# Redesigning a minibinder for an Ecp2 domain protein

The target is an Ecp2 effector protein domain-containing protein from Sordariaceae: MITYRFLTLASLALALPLAAAAPTVSEALEIREVFSFEKWVDSIIANPDTALSPEQAIEAWTASTNGTSSEALSKRAASCVGMADQAYVPDAIICINTLASLGSQACVANAVAVFWTHGRAQVVGVAGPVAYVSTTCQKVAETAGKIMDQCTSGQFTGGQLSNVADNRMAVHLRLPS

The starting design is a 76-residue minibinder: MRRRLRREFKEKLREFKELLEEAKGKKDPEMVYLFTEYYDYMSNYMDNAEDEDLPDEETFEKLFEVLEKIMEELRQ

In silico complex, binder last:
């Protein structure tokens, strides 16, 4: 009676892990080999209670052996800033974590807005050709994460993408002036 | 009408650029940076947009109001 019930539970548990988990080399590579800032932001949005903290994200990024994301094989969409204007990656991580944690809260640019500044990193929105534009702060964070995936070298990062809110907002990540 | 409003707005943008150049080294660097980014974005759009993609009259009125407010802040 007891042995039969334990064997049934053990069989289900063993079958599921062995069948599902073992065959994926790309899953292991995704988890260990390449850190993506945009994917990390997506995880904060989807599962905030289980997402990596900023400190854990810094550790995961540092453990990655290259600063290049899975987008290294595709053409870059972001325009990267010059070295004099680059943000410091750990501070940029704090910025995008903060903005992602605001979720669907509106990030509004009336002409321009500073969305968040932390240390040596700043996230800015620029409106045009409209007087003001609104998007979600999580969309701003995802966009900044995409910039970081394309524009990070060593401890420094930064750039812009202008395809936000139907091309009515440009998001910038850079050193504060 | 939209062509005339684009031409008038570009004239205001030229005044704005002159104010930005004068403000360098004299005004708050963050303010000058942010307004320069706005100038670059709007200038590029007005230079390159097709006539059919230009803002309507109501939107242009709001754009003129925003730009004048920014320029007034630079003049202070």
């Amino acid at each position: 009676m007891i042995t039969y019930r334990f064997l049934t539970l053990a069989s289900l548990a063993l079958a599921l892990p062995l069948a599902a988990a073992a065959p994926t080399v790309s899953e292991a590579l995704e988890i260990r080999e390449v850190f993506s800032f945009e994917k990390w932001v997506d995880s904060i949005i989807a599962n905030p209670d289980t997402a990596l903290s900023p400190e854990q994200a810094i550790e995961a990024w540092t453990a990655s052996t290259n600063g290049t994301s899975s987008e290294a094989l595709s053409k870059r969409a972001a325009s990267c800033v010059g070295m004099a204007d680059q943000a410091y990656v750990p501070d940029a991580i704090i910025c995008i974590n903060t903005l992602a944690s605001l979720g669907s809260q509106a990030c509004v640019a009336n002409a321009v807005a500073v969305f968040w500044t932390h240390g040596r990193a700043q996230v800015v929105g620029v409106a045009g050709p409209v007087a003001y534009v609104s998007t979600t702060c999580q969309k701003v964070a995802e966009t900044a994460g995409k910039i970081m995936d394309q524009c990070t070298s060593g401890q420094f990062t930064g750039g812009q993408l202008s395809n936000v809110a139907d091309n009515r907002m440009a998001v910038h990540l850079r050193l504060p002036s | 009408m939209r062509r005339r409003l684009r031409r008038e707005f570009k004239e205001k943008l030229r005044e704005f650029k002159e104010l930005l150049e004068e403000a360098k080294g004299k005004k708050d660097p963050e303010m000058v940076y942010l307004f320069t980014e706005y100038y670059d974005y709007m200038s590029n759009y007005m230079d390159n947009a097709e006539d059919e993609d230009l803002p309507d009259e109501e939107t242009f009125e709001k754009l003129f109001e925003v730009l004048e407010k920014i320029m007034e802040e630079l003049r202070q």

The target's site centres on strands bearing Val112, Val114, Val124 and Val126, with the polar Gln122, His172 and Arg174 alongside and a loop running from Gly128 to Ala131. The binder meets this surface with its second and third helices. All structures and binding outcomes here are computed predictions rather than measurements. Each trial makes one replacement in the incumbent, the best binder so far.

## 1. Glu30→Ile

Q: Binder Glu30, in helix 2, hydrogen-bonds to target Gln122. Should I expect Glu30→Ile to boost binding?

A: No, expect a decline. No reliable pose emerges, so the new contacts are unknown. Isoleucine's side chain cannot form hydrogen bonds, which may explain the loss.

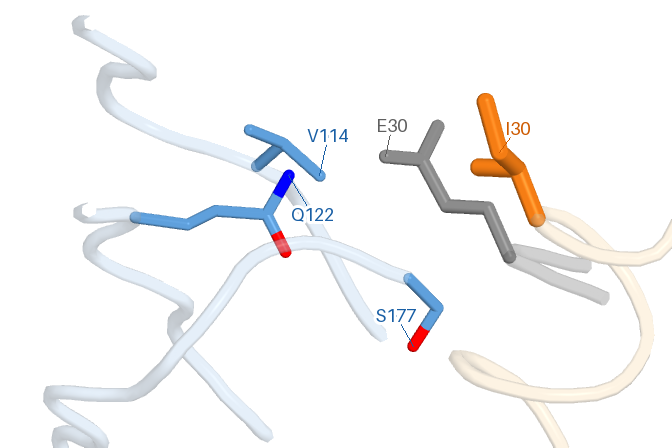
Glu30→Ile, with the old side chain gray, the new one orange, and target Val114, Gln122 and Ser177 blue. These views use one predicted model apiece and draw its polar contacts as dashes; some don't hold up in repeat predictions, and the text doesn't count them.

## 2. Leu34→Tyr

Q: Binder Leu34, in helix 2, rests against target Val112, Val114 and Val124. If we introduce Leu34→Tyr, should we expect the binder to improve?

A: No, expect a steep decline. The binder can no longer be placed with confidence. A rigid, hydroxyl-tipped ring probably fits poorly among valines that accommodate leucine.

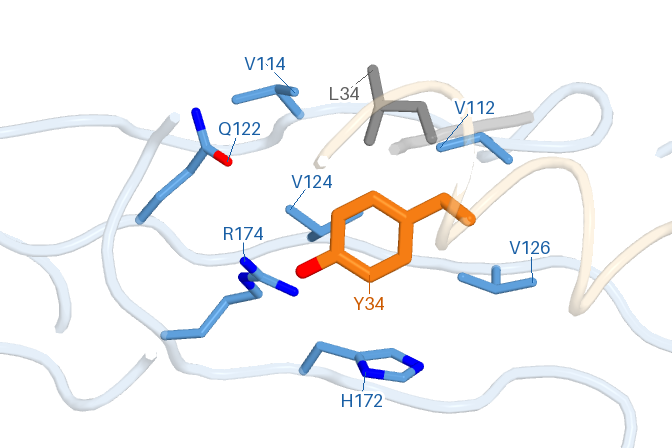
Leu34→Tyr among target Val112, Val114, Val124 and Val126.

## 3. Ile70→Met

Q: Binder Ile70, in helix 3, only grazes target Ala111. Would the Ile70→Met variant bind better or worse than the incumbent?

A: Better, by prediction, and the replacement is carried forward. Methionine settles against target Ala111, probably because its longer, unbranched chain spans a gap that isoleucine leaves.

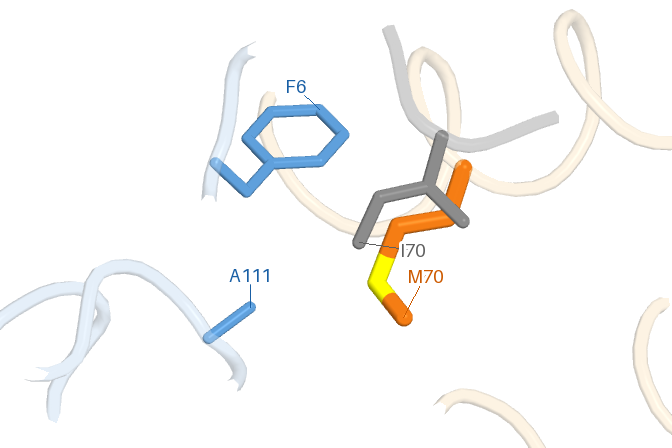
Ile70→Met with target Phe6 and Ala111.

## 4. Leu63→Arg

Q: Binder Leu63, in helix 3, lies against the target loop at Pro129, Val130 and Ala131. Which tag fits Leu63→Arg: better, worse or tie?

A: Worse, by a wide predicted margin. The resulting pose is too uncertain to read, but a long, charged side chain is likely costly to bury against this nonpolar loop.

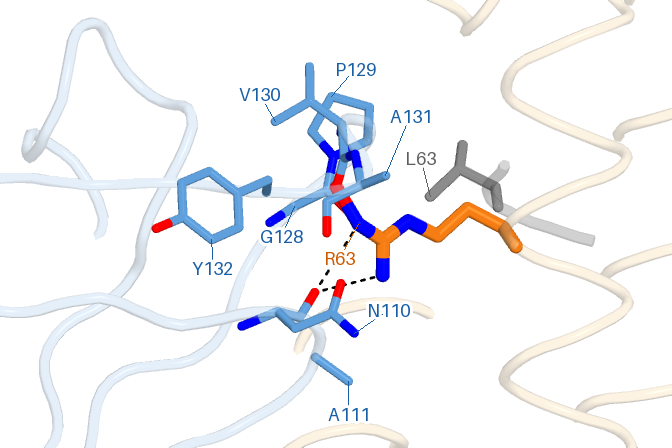
Leu63→Arg beside target Ala111, Pro129, Val130 and Ala131.

## 5. Tyr41→Thr

Q: Binder Tyr41, in helix 2, contacts target Val126, Ala127, Gly128 and Ala170 and hydrogen-bonds to the Gly128 backbone. If Tyr41→Thr is adopted, is it worth keeping?

A: No, predicted binding declines. Threonine retains target Val126 and hydrogen-bonds to target His172, but gives up the other contacts, while binder Tyr38 loses target Val112. The new bond apparently cannot make up for the ring's reach.

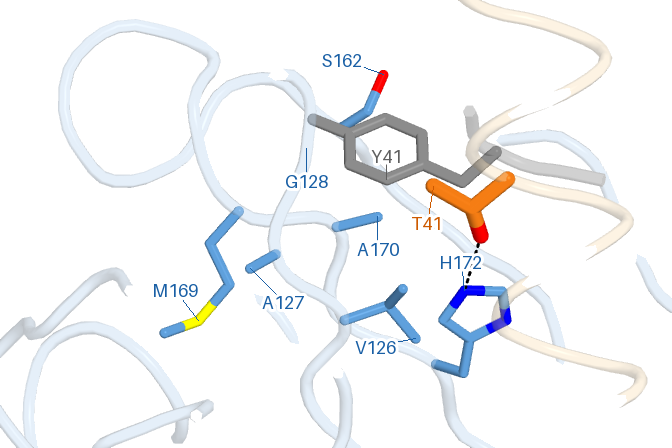
Tyr41→Thr with target Val126, Ala127, Gly128, Ala170 and His172.

## 6. Phe35→Leu

Q: Binder Phe35, in helix 2, leans on target Val112. Should I expect Phe35→Leu to strengthen binding?

A: No, expect it to weaken. Leucine scarcely reaches target Val112, and binder Tyr38 also loses its contact there. The larger ring may both cover the valine and support its neighbour.

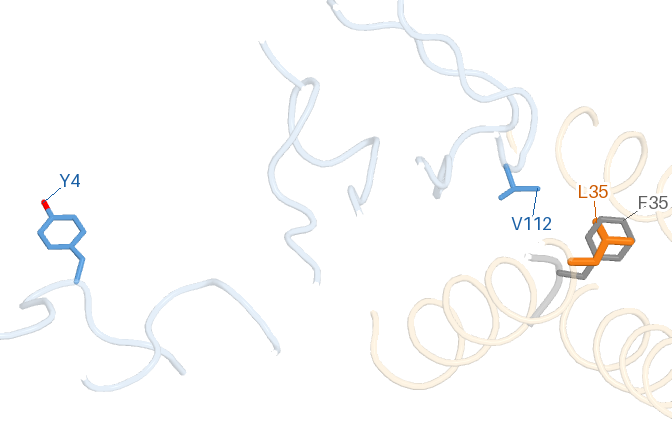
Phe35→Leu with target Tyr4 and Val112.

## 7. Leu63→Val

Q: Binder Leu63 still meets target Pro129, Val130 and Ala131. If we introduce Leu63→Val, should we expect an improvement?

A: Yes, improvement is expected, and Val63 joins Met70 in the incumbent. Valine keeps target Val130 and Ala131 while releasing Pro129. Taken with the arginine result, this suggests that a compact nonpolar residue seats helix 3 more comfortably against the loop.

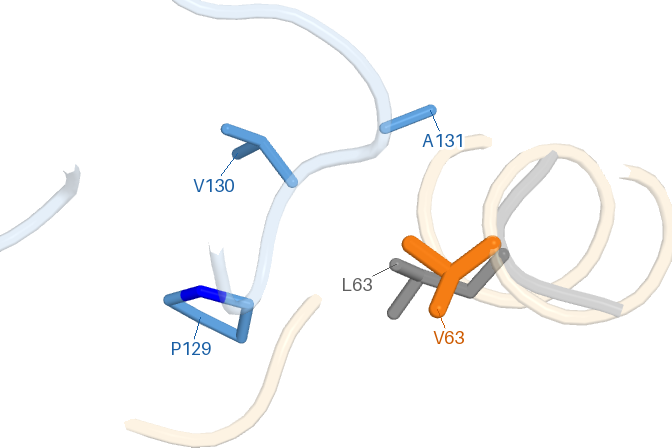
Leu63→Val beside target Pro129, Val130 and Ala131.

## 8. Glu30→Leu

Q: Binder Glu30 still hydrogen-bonds to target Gln122. Would the Glu30→Leu variant bind better or worse than the incumbent?

A: Far worse, the prediction says. Leucine loses the bond and merely brushes target Val114, Gln122 and Ser177. Both hydrophobic replacements fare poorly, so this position probably prefers a polar or charged group.

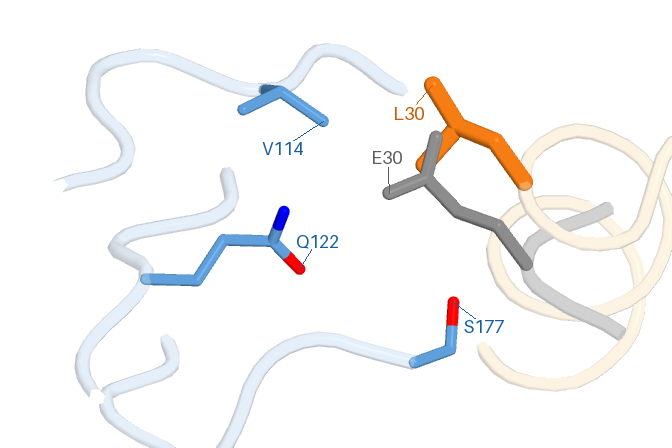
Glu30→Leu with target Val114, Gln122 and Ser177.

## 9. Tyr45→Ser

Q: Binder Tyr45, in helix 2, sits against target Pro129. How would you tag Tyr45→Ser: better, worse or tie?

A: Worse in predicted binding. Serine makes only glancing contact with target Pro129. Aromatic rings pair well with proline, and serine is probably too small to offer a comparable surface.

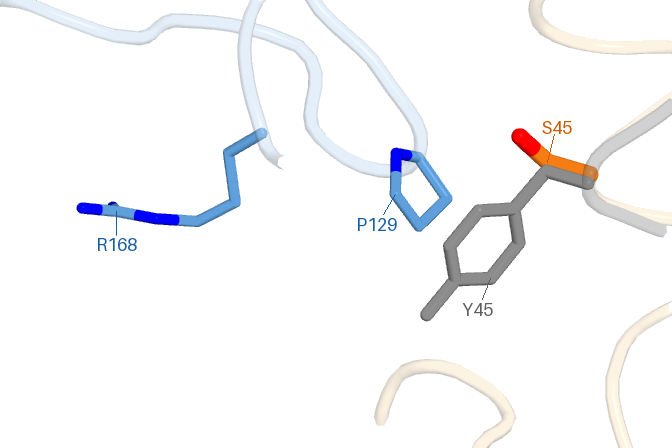
Tyr45→Ser with target Pro129 and Arg168.

## 10. Glu37→Asp

Q: In the incumbent, Glu37 of helix 2 lightly touches target Val126 and His172. If Glu37→Asp is adopted, does it earn its place?

A: Yes, predicted binding improves, and Asp37 is carried forward. It presses against target His172 and forms a salt bridge with target Arg174. Binder Tyr33 gains a hydrogen bond to target Asp85 and contact with target Pro176, although binder Val63 loses target Ala131. The shorter chain seems to position the same negative charge more usefully.

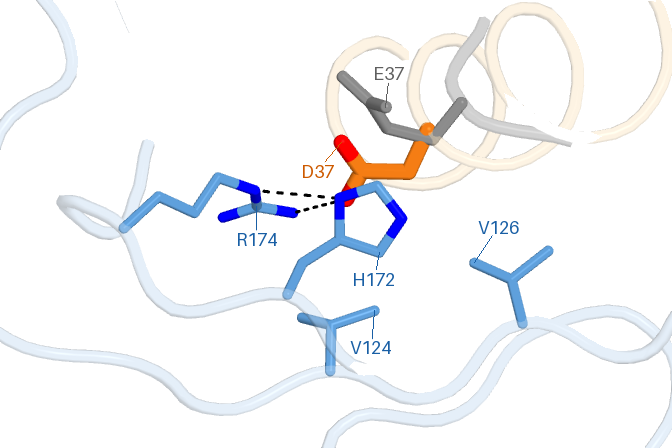
Glu37→Asp with target Val124, Val126, His172 and Arg174.

## 11. Tyr38→Phe

Q: Binder Tyr38, in helix 2, covers target Ala111, Val112 and Val126. Should I expect a boost in binding from Tyr38→Phe?

A: No, expect a decline. Phenylalanine keeps the same partners. Elsewhere, binder Tyr33 loses target Pro176, while binder Tyr41 and Val63 gain target Met169 and Ala131, respectively. These shifts do not clearly explain why removing the hydroxyl hurts.

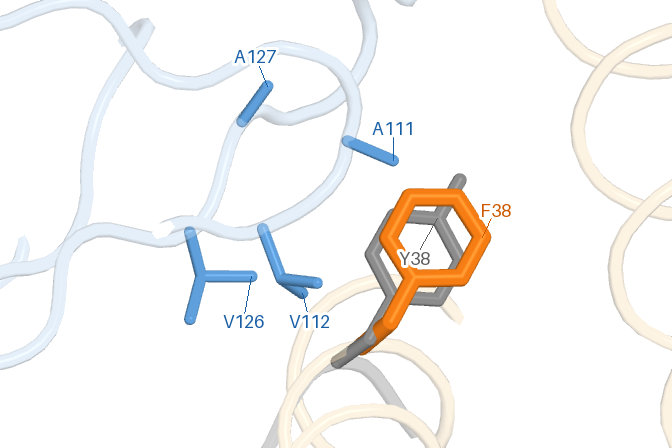
Tyr38→Phe with target Ala111, Val112, Val126 and Ala127.

## 12. Met42→Phe

Q: Binder Met42, in helix 2, fits against target Gly128 and Pro129. If we introduce Met42→Phe, should we expect a better binder?

A: No, expect a large decline. There is no trustworthy pose to inspect. Flexible methionine may follow the loop's contour where a rigid ring would crowd it.

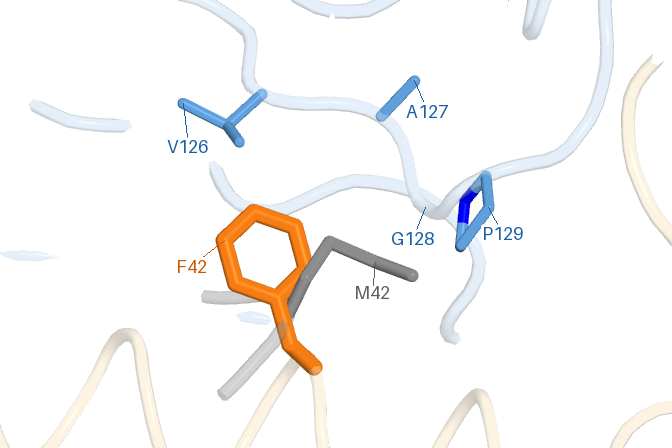
Met42→Phe beside target Val126, Ala127, Gly128 and Pro129.

## 13. Thr59→Trp

Q: Binder Thr59, in helix 3, contacts target Val130. Would the Thr59→Trp variant bind better or worse than the incumbent?

A: Much worse, as modelled. Tryptophan meets target Pro129 instead, and binder Met42 loses that proline. Binder Tyr41 also loses target Ala127 and its hydrogen bond to the target's Gly128 backbone. The bulky ring appears to pry the loop away from helix 2.

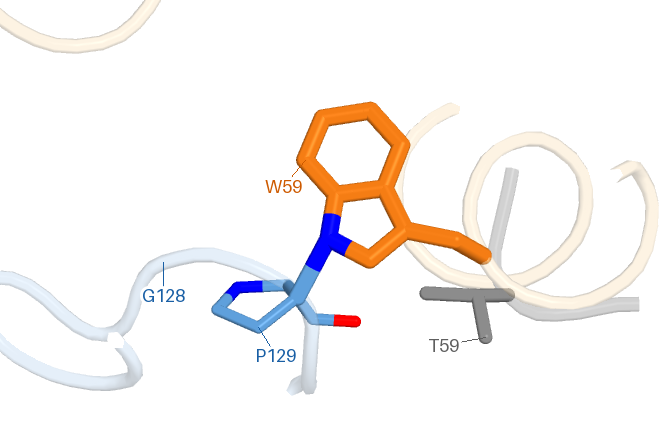
Thr59→Trp with target Gly128 and Pro129, the old binder laid onto the new pose.

## 14. Pro29→Arg

Q: Binder Pro29, in helix 2, just skims target Ser177. Which label suits Pro29→Arg: better, worse or tie?

A: A predicted tie, so the incumbent keeps proline. Arginine's contact with target Ser177 is similarly faint, and binder Tyr41 loses target Ala127. Position 29 probably lies too near the rim to matter much.

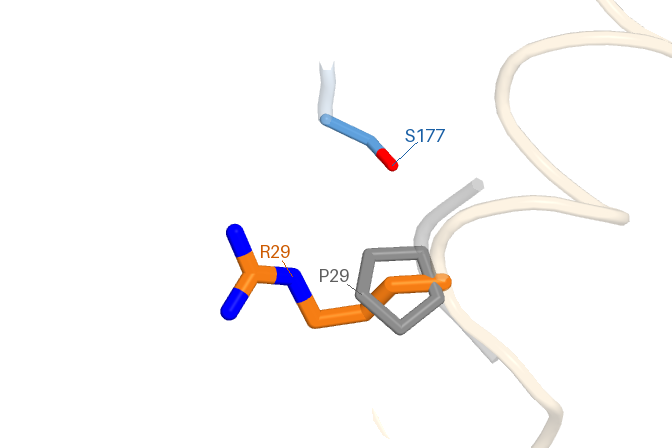
Pro29→Arg beside target Ser177.

## 15. Asp37→His

Q: Binder Asp37 contacts target His172 and forms a salt bridge with target Arg174. If Asp37→His is adopted, is it worth keeping?

A: No, predicted binding falls sharply. Histidine touches both residues but makes no salt bridge. Binder Tyr33 loses its hydrogen bond to target Asp85, and binder Tyr41 loses target Ser162. Alongside the glutamate comparison, this suggests that both negative charge and short reach matter.

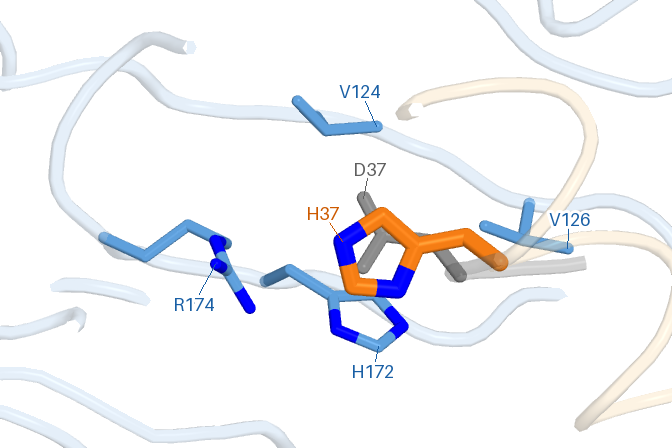
Asp37→His with target Val124, Val126, His172 and Arg174.

## The final design

The best design combines Ile70→Met, Leu63→Val and Glu37→Asp. Its modelled interface is confident, and it is predicted to bind far better than the starting design.

Final sequence: MRRRLRREFKEKLREFKELLEEAKGKKDPEMVYLFTDYYDYMSNYMDNAEDEDLPDEETFEKVFEVLEKMMEELRQ

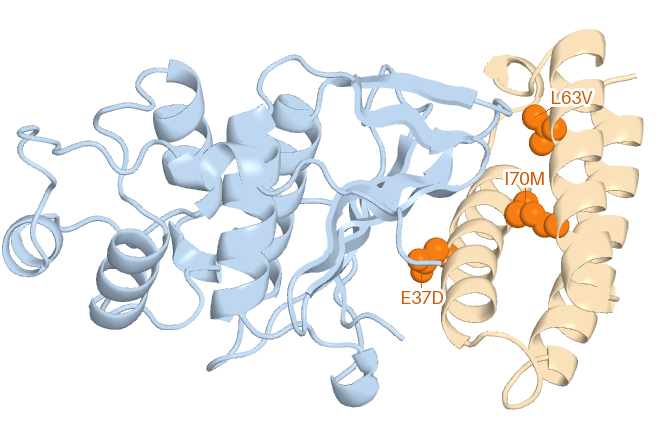
The final complex, with the target pale blue, the binder pale orange, and the changed side chains Asp37, Val63 and Met70 as orange spheres.

## What this target wants

The predictions favor a binder whose helix 2 carries most of the interface. Its Leu34, Phe35 and Tyr38 cover the target's valines, Tyr41 reaches the backbone of target Gly128, and flexible Met42 and aromatic Tyr45 meet target Pro129.

Beside that nonpolar patch, they favor a short acid at binder position 37, paired with target Arg174, with binder Tyr33 bonding to target Asp85. Glutamate is preferred at binder position 30, although its final modelled contact is a backbone hydrogen bond to target Ser177. On helix 3, small Thr59 and Val63 suit target Val130, while the longer Met70 reaches target Ala111.

Within the binder, the predictions argue against bulky rings at 34, 42 and 59, arginine at 63, histidine at 37 and aliphatic residues at 30. They also discourage trimming the aromatics at 35, 38, 41 and 45, even by as little as the hydroxyl of Tyr38.